# Antibody substitutions against an 8-oxo-dGTP diphosphatase

The target is 8-oxo-dGTP diphosphatase from Candidatus Komeilibacteria, possibly a single domain of it.

Target sequence: MIEHETAQIGQKALILRNGKCLVLEGAAQPGTWDLPGGRINQGENPETALHRELQEELGIKKCTVGETFFYDLWYRPNKTTICLVASFVDIDREDFLMSHEHLQYAWITKEELKNYEFFTPIMSTMIQRAFEYHESKNNGN

Starting Fv, numbered sequentially along each chain: VH: EVQLVQSGAEVKKPGSSVKVSCKASGYTDTSNVIHWVRQAPGQGLEWIGYISLKKGFAKYAQKFQGRVTLTSDKSTSTAYMELSSLRSEDTAVYYCARISGSKRGFNVWGQGTTVTVSS VL: DIQMTQSPSSLSASVGDRVTITCRASEHVDDFVSWYQQKPGKVPKLLIYNAKKLAEGVPSRFSGSGSGTDFTLTISSLQPEDVATYYCQHRYEVPFTFGQGTRLEIK

In silico complex, binder last:
């Protein structure tokens, strides 16, 4: 019998400004980086969930959530699969109020991406593709 | 090159405190976190906690919560570990260590600081 | 907290032997596992990071394998200078606990 996949939904914010992408260093795993965002609570609207996460993690009160850009399944041995869903997000300010869950933030270039380790290589892939999309959009009007 | 240089050996009485320093040099890292690890004579490695030199934020292993205080001096790139209410079983070599570059393990270690707790 | 359990606690082998040391995590840790070599009187040295990747300057006879909960360090042909204690460590989430160590000796 074929069984359908189940997953929790983890939303990630691709925040790109001036050729750089915003990334966060995790306090629970120093040296490992993440994108802003988190899981959708049961029954919660996806856009509302991403706004909540950005407020909790960075103190952002106003942001614009764009199109869903990328998703992939993060298969984890002996743990629930996570569907990672990334959307572009525009923010109104960069003076963040960091939660205790993160040690610092960084604005990284495409060239610097190789110097950063993420909780899953899927995040590196989605950031790489986000840079490529913006380059293509700027070049190919 | 990235280096971690620690303060010298200490001999302490039970009930007292010790403060070990770890000076970092040659930084080109994406993270400014110093980890602390100890090793009692003939025993294995034991993770104590970490401190972010940039933020001053620290986390501790539960075993050490309440007895260890990690602090930092950002201007000198120095981390400090203070262990209070010393007991004889705290006799150990105390190391600082960090992750440097794209190698994602503790690839830089201080030379170790021997702390001896005796009457 | 995630515990790392190494096996065996100690072993003796001859020069040229293939040596295998295992490490089991009590919870899933992806590939966030490192292996360290510590020679008597010396500080630990990183051998393997991210389960399988060889650290700079480490001889190619050392290799790592595994993912999730079960990890292995292999020395393909034991050399006299490999006498040491070997530790695994996870860095999936703090505390970054170590295995209890495996003492390797030459027969």
């Amino acid at each position: 019998m074929i069984e359908h996949e189940t997953a929790q939904i983890g939303q990630k914010a691709l925040i790109l400004r001036n050729g750089k992408c915003l990334v966060l260093e995790g306090a629970a795993q120093p040296g490992t980086w993440d994108l802003p965002g988190g899981r959708i609570n049961q029954g919660e609207n996806p856009e509302t969930a991403l706004h909540r996460e950005l407020q909790e993690e960075l103190g952002i009160k106003k942001c614009t959530v764009g199109e869903t850009f990328f998703y992939d399944l993060w298969y984890r041995p002996n743990k629930t699969t996570i569907c990672l869903v990334a959307s572009f997000v525009d923010i109104d300010r960069e003076d963040f109020l960091m939660s205790h869950e993160h040690l610092q933030y960084a604005w990284i270039t495409k060239e610097e991406l190789k110097n950063y380790e993420f909780f899953t290589p899927i995040m590196s892939t989605m950031i790489q593709r986000a840079f490529e999309y913006h380059e293509s959009k700027n070049n190919g009007n | 090159e990235v280096q971690l240089v620690q303060s010298g050996a200490e001999v302490k009485k039970p009930g007292s405190s010790v403060k070990v320093s770890c000076k970092a040099s040659g930084y080109t890292d994406t993270s400014n976190v110093i980890h602390w690890v100890r090793q009692a004579p003939g025993q294995g490695l034991e993770w104590i906690g970490y401190i972010s030199l940039k933020k001053g934020f620290a986390k501790y292993a539960q075993k050490f919560q309440g007895r260890v205080t990690l602090t930092s001096d950002k201007s000198t790139s120095t981390a400090y570990m203070e262990l209070s209410s010393l007991r004889s079983e705290d006799t150990a070599v105390y190391y600082c260590a960090r992750i440097s570059g794209s190698k994602r393990g503790f690839n830089v270690w201080g030379q170790g600081t021997t702390v001896t707790v005796s009457s | 907290d995630i515990q790392m359990t190494q096996s065996p606690s100690s072993l003796s082998a001859s020069v040229g032997d293939r040596v295998t040391i295992t490490c089991r995590a009590s919870e899933h840790v992806d590939d966030f596992v490192s292996w360290y070599q510590q020679k008597p009187g010396k500080v630990p040295k990183l051998l393997i990071y991210n389960a399988k990747k060889l650290a700079e300057g480490v001889p190619s006879r050392f290799s790592g394998s595994g993912s999730g909960t079960d990890f292995t360090l292999t020395i393909s042909s034991l050399q006299p200078e490999d006498v040491a204690t070997y530790y695994c460590q996870h860095r999936y989430e703090v505390p970054f606990t170590f295995g209890q160590g495996t003492r390797l000796e030459i027969k």

All structures and changes in binding described here come from computation, not experiment.

## Around target P30 and L103

The first trial combines VH K55Y with VL D30H/F96Y. VH K55 hydrogen-bonds to the backbone of target H102 and lies against L103, VL F96 covers target Q29 and P30, and VL D30 has no steady contact. The combination is predicted to weaken binding, so the starting design remains the parent sequence. VL Y96 adds a bond to the target P30 backbone and VL H30 grazes target P77. VH Y55 rests on target L103 and Q104 without the lysine's backbone bond, a possible source of the loss.

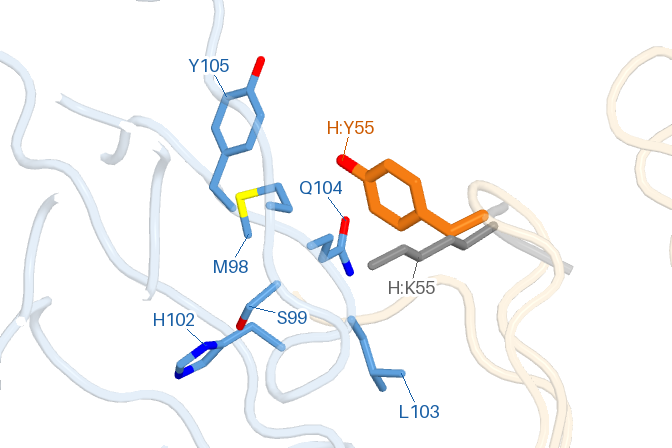
VH K55Y near target H102, L103 and Q104, with the old side chain gray, the new one orange and target residues blue. Dashes in these pictures mark polar contacts in a single prediction; only those that persist from model to model count as bonds in the text.

Next come VH V33I/S52V and VL V94R. VH V33 sits on target P30, VH S52 brushes target L103, and VL V94 nestles against target A28 and P30, bonding backbone to backbone with A28. By the model, this variant is far less likely to bind, and it is dropped. No reliable pose emerges. Every side chain grows, which suggests crowding, but none can be singled out.

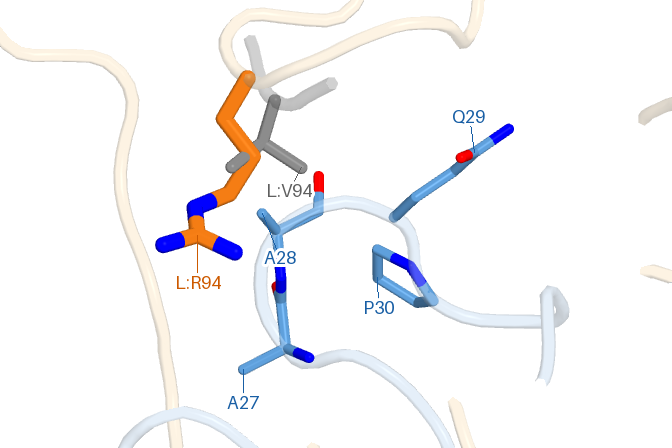
VL V94R, overlaid on the parent pose, beside target A27 to P30.

VH V33N alone alters the residue resting on target P30. It is predicted to strengthen binding and enters the parent sequence. The asparagine keeps that contact and hydrogen-bonds to target E25, while VH S52 settles against target L103. An amide of about valine's size probably suits a position bordered by both a proline ring and a carboxylate.

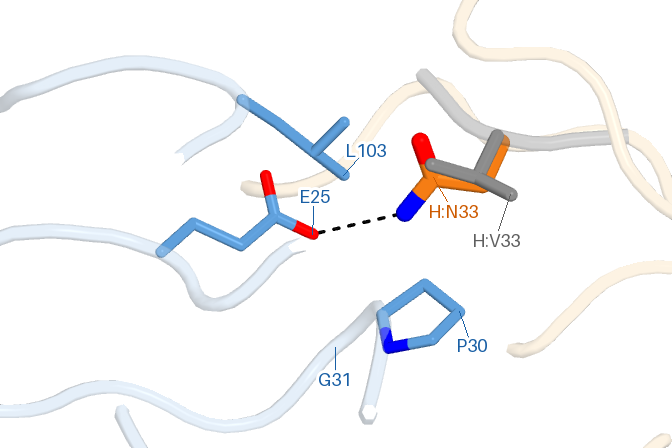
VH V33N with target E25, P30 and L103.

VL V94R is now tested by itself, replacing the valine against target A28 and P30. It is far inferior by the score and is discarded. Again the complex cannot be placed with confidence. A long, charged side chain seems ill suited to so close an approach to the loop, and could by itself account for the second trial's result.

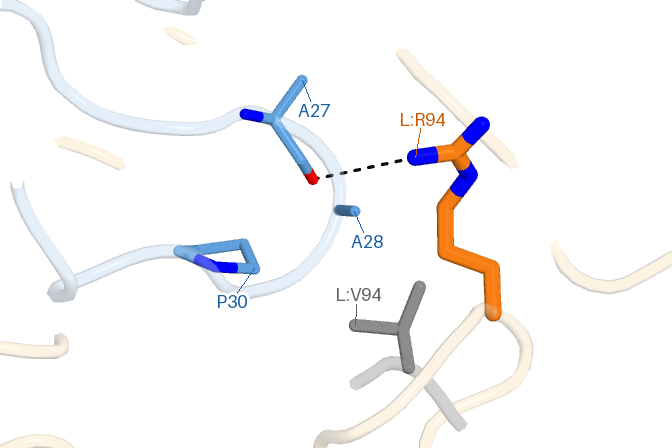
VL V94R beside target A27, A28 and P30.

## Around target N115 to F119

VL F32Y adds a hydroxyl to a ring that lightly touches target Q29, E117, F118 and F119. Binding is predicted to weaken greatly, and phenylalanine stays. The tyrosine bonds to the target F119 backbone, but VL N50 loses its bond to target E117 and VH S52 its packing on target L103. Accommodating the hydroxyl may shift the Fv, costing more than the new bond returns.

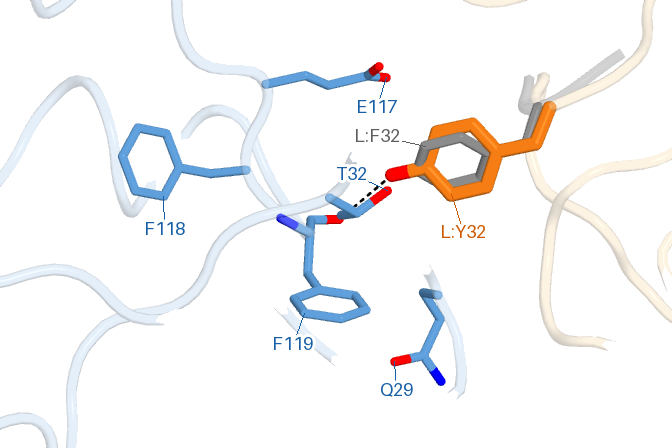
VL F32Y among target Q29, E117, F118 and F119.

The following trial pairs VH T30I with VL K53N. VH T30 leans on target Y116 and bonds through its backbone to target Q104, whereas VL K53 has no lasting contact. The pair is superior by the score and is carried forward. VH I30 keeps the backbone bond and spreads across target W33, N115 and Y116, while VL N53 remains uninvolved. Greater hydrophobic contact with the aromatic rings is the likelier explanation, although neither substitution is tested alone.

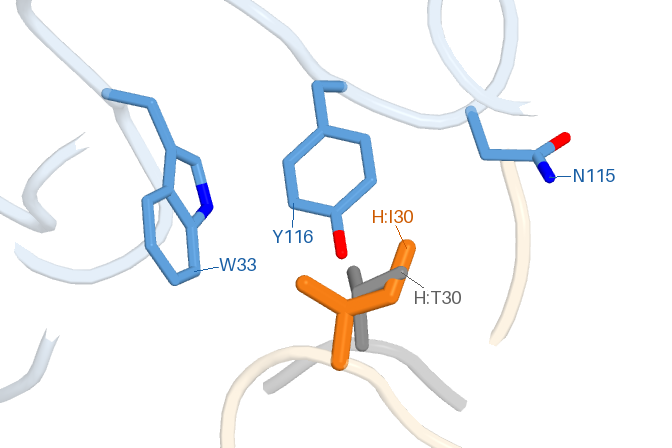
VH T30I against target W33, N115 and Y116.

VH S102T adds a methyl group to a CDR-H3 residue with no steady partner. Predicted binding is essentially unchanged, and the parent sequence stands. The threonine reaches target N115, but this contact apparently contributes little.

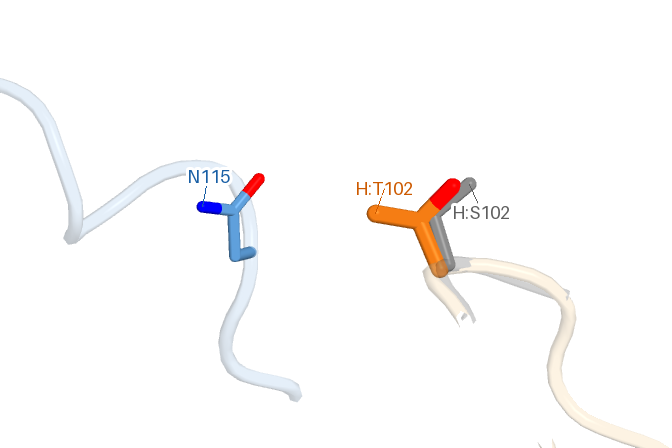
VH S102T next to target N115.

## CDR-H2 and its neighbours

VH S102T returns in VH F57L/S102T with VL F96W. VH F57 lies on target A27 and L103, VL F96 on target Q29 and P30, and VH S102 is still unengaged. This variant is more likely to bind, by the model, and becomes the parent sequence. VH L57 contacts target H100 and L103, VL W96 rests on target P30, and VH T102 meets target N115, although VH K54 gives up its hydrogen bond to target Q104. Since the threonine alone was neutral, the gain probably reflects the leucine's fit, the broader ring against proline, or both.

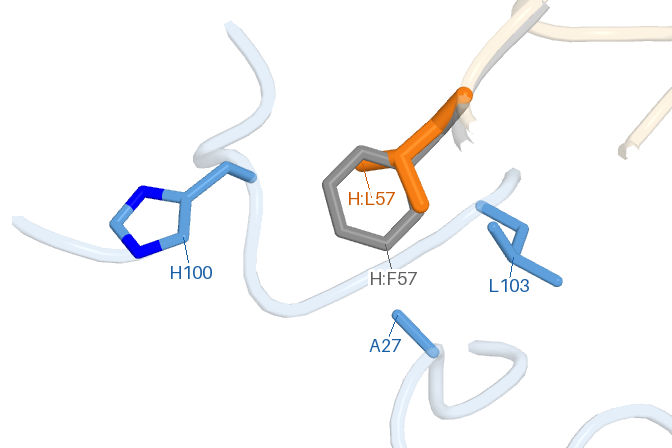
VH F57L with target A27, H100 and L103.

VH N33Y/Y50T/T102H replaces the asparagine bonded to target E25 and the threonine touching target N115. It also removes VH Y50, which bonds to the target A27 backbone and covers P30 and L103. The variant is far inferior by the score and is set aside. Without a dependable pose the cause is uncertain, though bulk at VH 33 and a gap at VH 50 are both plausible.

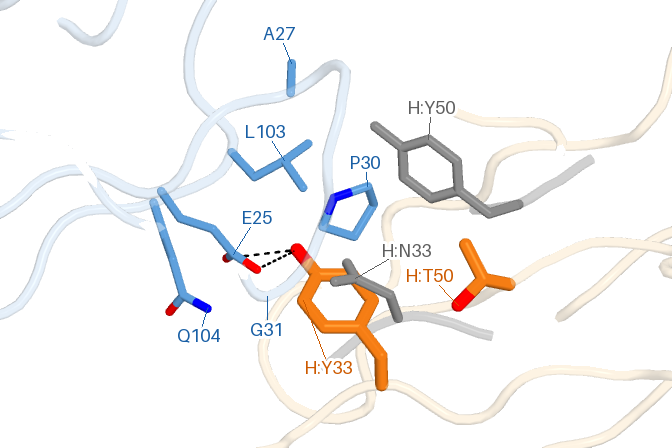
VH N33Y/Y50T near target E25, A27, P30 and L103.

In VH S31R/K55Y, the outgoing serine bonds to target E25, and the lysine lies along target L103 while bonding to the backbones of S99 and H102. A large predicted weakening of binding follows, and neither substitution is kept. VH R31 only skims target W33, forming no salt bridge with E25. VH Y55 again contacts target L103 and Q104 without backbone bonds, and packing by VH I30, S52 and K54 diminishes. The lost hydrogen bonds probably matter at both positions.

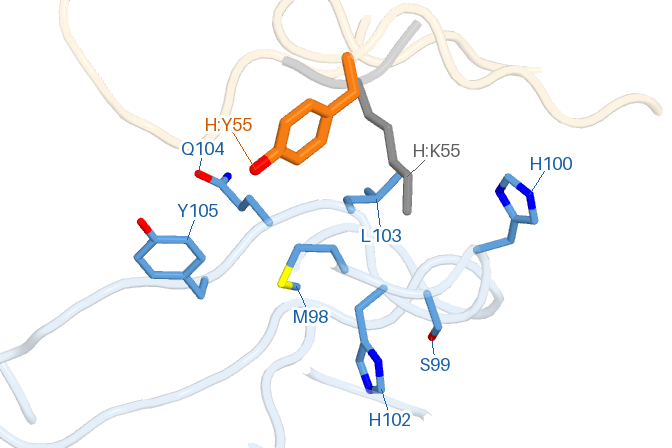
VH K55Y alongside target S99, H102, L103 and Q104.

## The two chains along target A27 to P30

VL R91K/Y92F makes conservative changes in CDR-L3. VL R91 forms a salt bridge with target E117 and a backbone bond to target Q29, while VL Y92 grazes target A28, Q29 and K79. The model finds this pair less likely to bind, leaving the parent sequence in place. VL F92 makes the same faint contacts, and VH L57 leaves target H100. VL K91 retains the backbone bond but not the salt bridge, suggesting that arginine's reach and geometry matter beyond its charge.

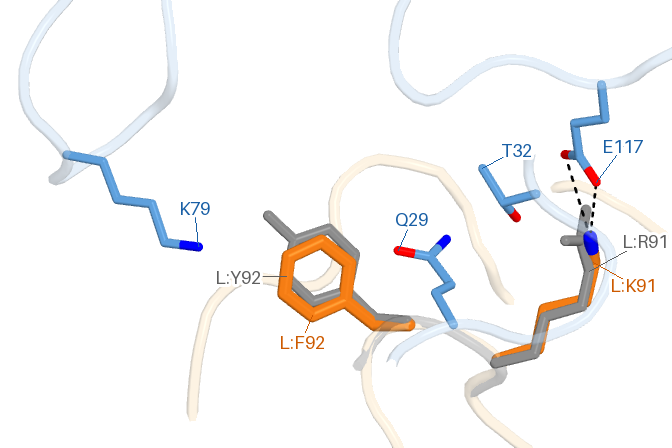
VL R91K/Y92F with target Q29, K79 and E117.

VH Y50I is then combined with VL H28V/E93L. VH Y50 spans target A27, P30 and L103, VL H28 sits on target P77, and VL E93 lightly meets target A28, Q29 and K79. The result is far inferior by the score and is not retained. VH I50 holds only target P30, VL V28 scarcely reaches target P77, and VH K55 loses its backbone partners. New contacts, including VL L93 on target A28, apparently cannot compensate.

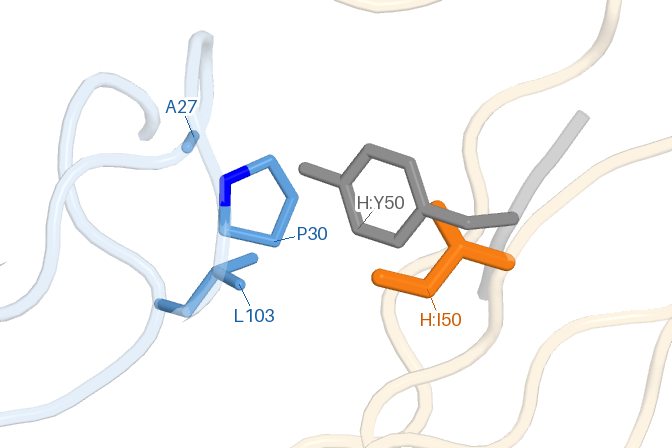
VH Y50I facing target A27, P30 and L103.

VL F32T/Y92Q/W96Y changes three aromatic residues: VL F32, now against target Q29 and E117, the loosely engaged VL Y92, and VL W96 on target P30. These substitutions are predicted to weaken binding sharply and are left behind. VL Y96 still covers the proline and VL Q92 stays peripheral, but VL T32 has no steady contact and VL R91 loses its bond to target Q29. Removing the ring at VL 32 may leave that region unsupported.

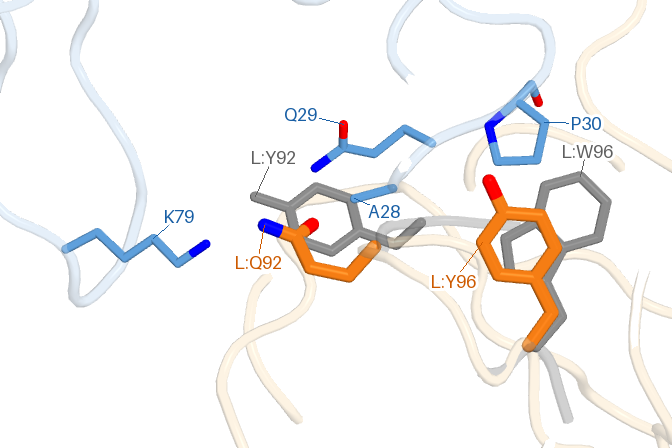
VL Y92Q/W96Y around target A28, Q29, P30 and K79.

VH Y50L/S52A/R104H again replaces the tyrosine bonded to target A27. It also alters the serine on target L103, and the arginine that lies against target E117 and bonds to the N115 backbone. By the model, binding is far less likely, and the parent sequence is unchanged. VH L50 and A52 preserve the packing, but the bond to target A27 disappears, VH H104 disengages, and VH I30 and S31 lose their hydrogen bonds. Nonpolar contact alone seems insufficient to hold the arrangement.

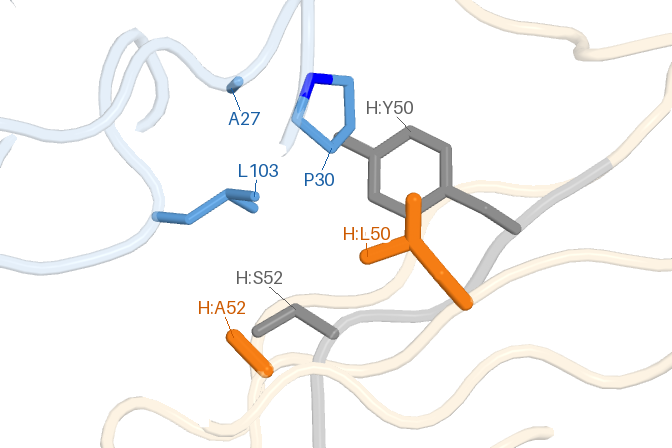
VH Y50L/S52A beside target A27, P30 and L103.

## What the target wants from a binder

The best design carries VH T30I/V33N/F57L/S102T and VL K53N/F96W. It has a confidently modelled interface and is far superior to the start by the score.

Final sequence: VH: EVQLVQSGAEVKKPGSSVKVSCKASGYTDISNNIHWVRQAPGQGLEWIGYISLKKGLAKYAQKFQGRVTLTSDKSTSTAYMELSSLRSEDTAVYYCARISGTKRGFNVWGQGTTVTVSS VL: DIQMTQSPSSLSASVGDRVTITCRASEHVDDFVSWYQQKPGKVPKLLIYNAKNLAEGVPSRFSGSGSGTDFTLTISSLQPEDVATYYCQHRYEVPWTFGQGTRLEIK

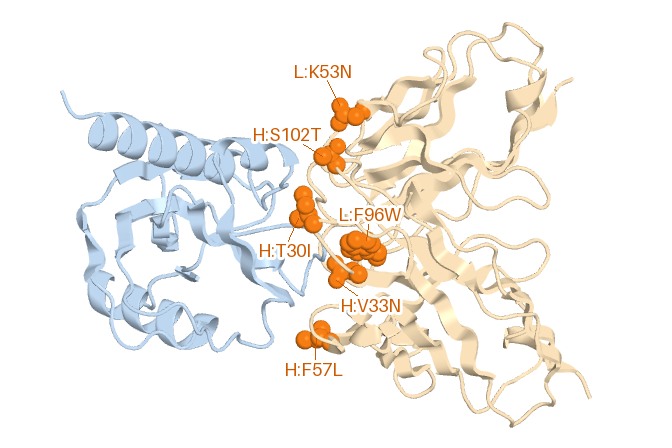
The final complex, with the target pale blue, the binder pale orange and side chains that differ from the start as orange spheres.

The predictions favor enclosing the target's A27 to P30 loop with tyrosine at VH 50, compact valine at VL 94 and an aromatic ring at VL 96, tryptophan in the best design. Target E25 suits small hydrogen-bond donors at VH 31 and 33. Hydrophobic side chains fit at VH 30, against target W33 and Y116, and at VH 57, against target H100 and L103, with lysine at VH 55 reaching the nearby backbone. Around target E117, the model favors arginine at VL 91 and VH 104, asparagine at VL 50 and phenylalanine at VL 32.

The clearest predicted liabilities, each tested alone, are arginine at VL 94 and tyrosine at VL 32. Combined substitutions also argue, less directly, against replacing VH Y50, VH K55 or either arginine, and against gaining a new contact at the expense of established hydrogen bonds across the interface.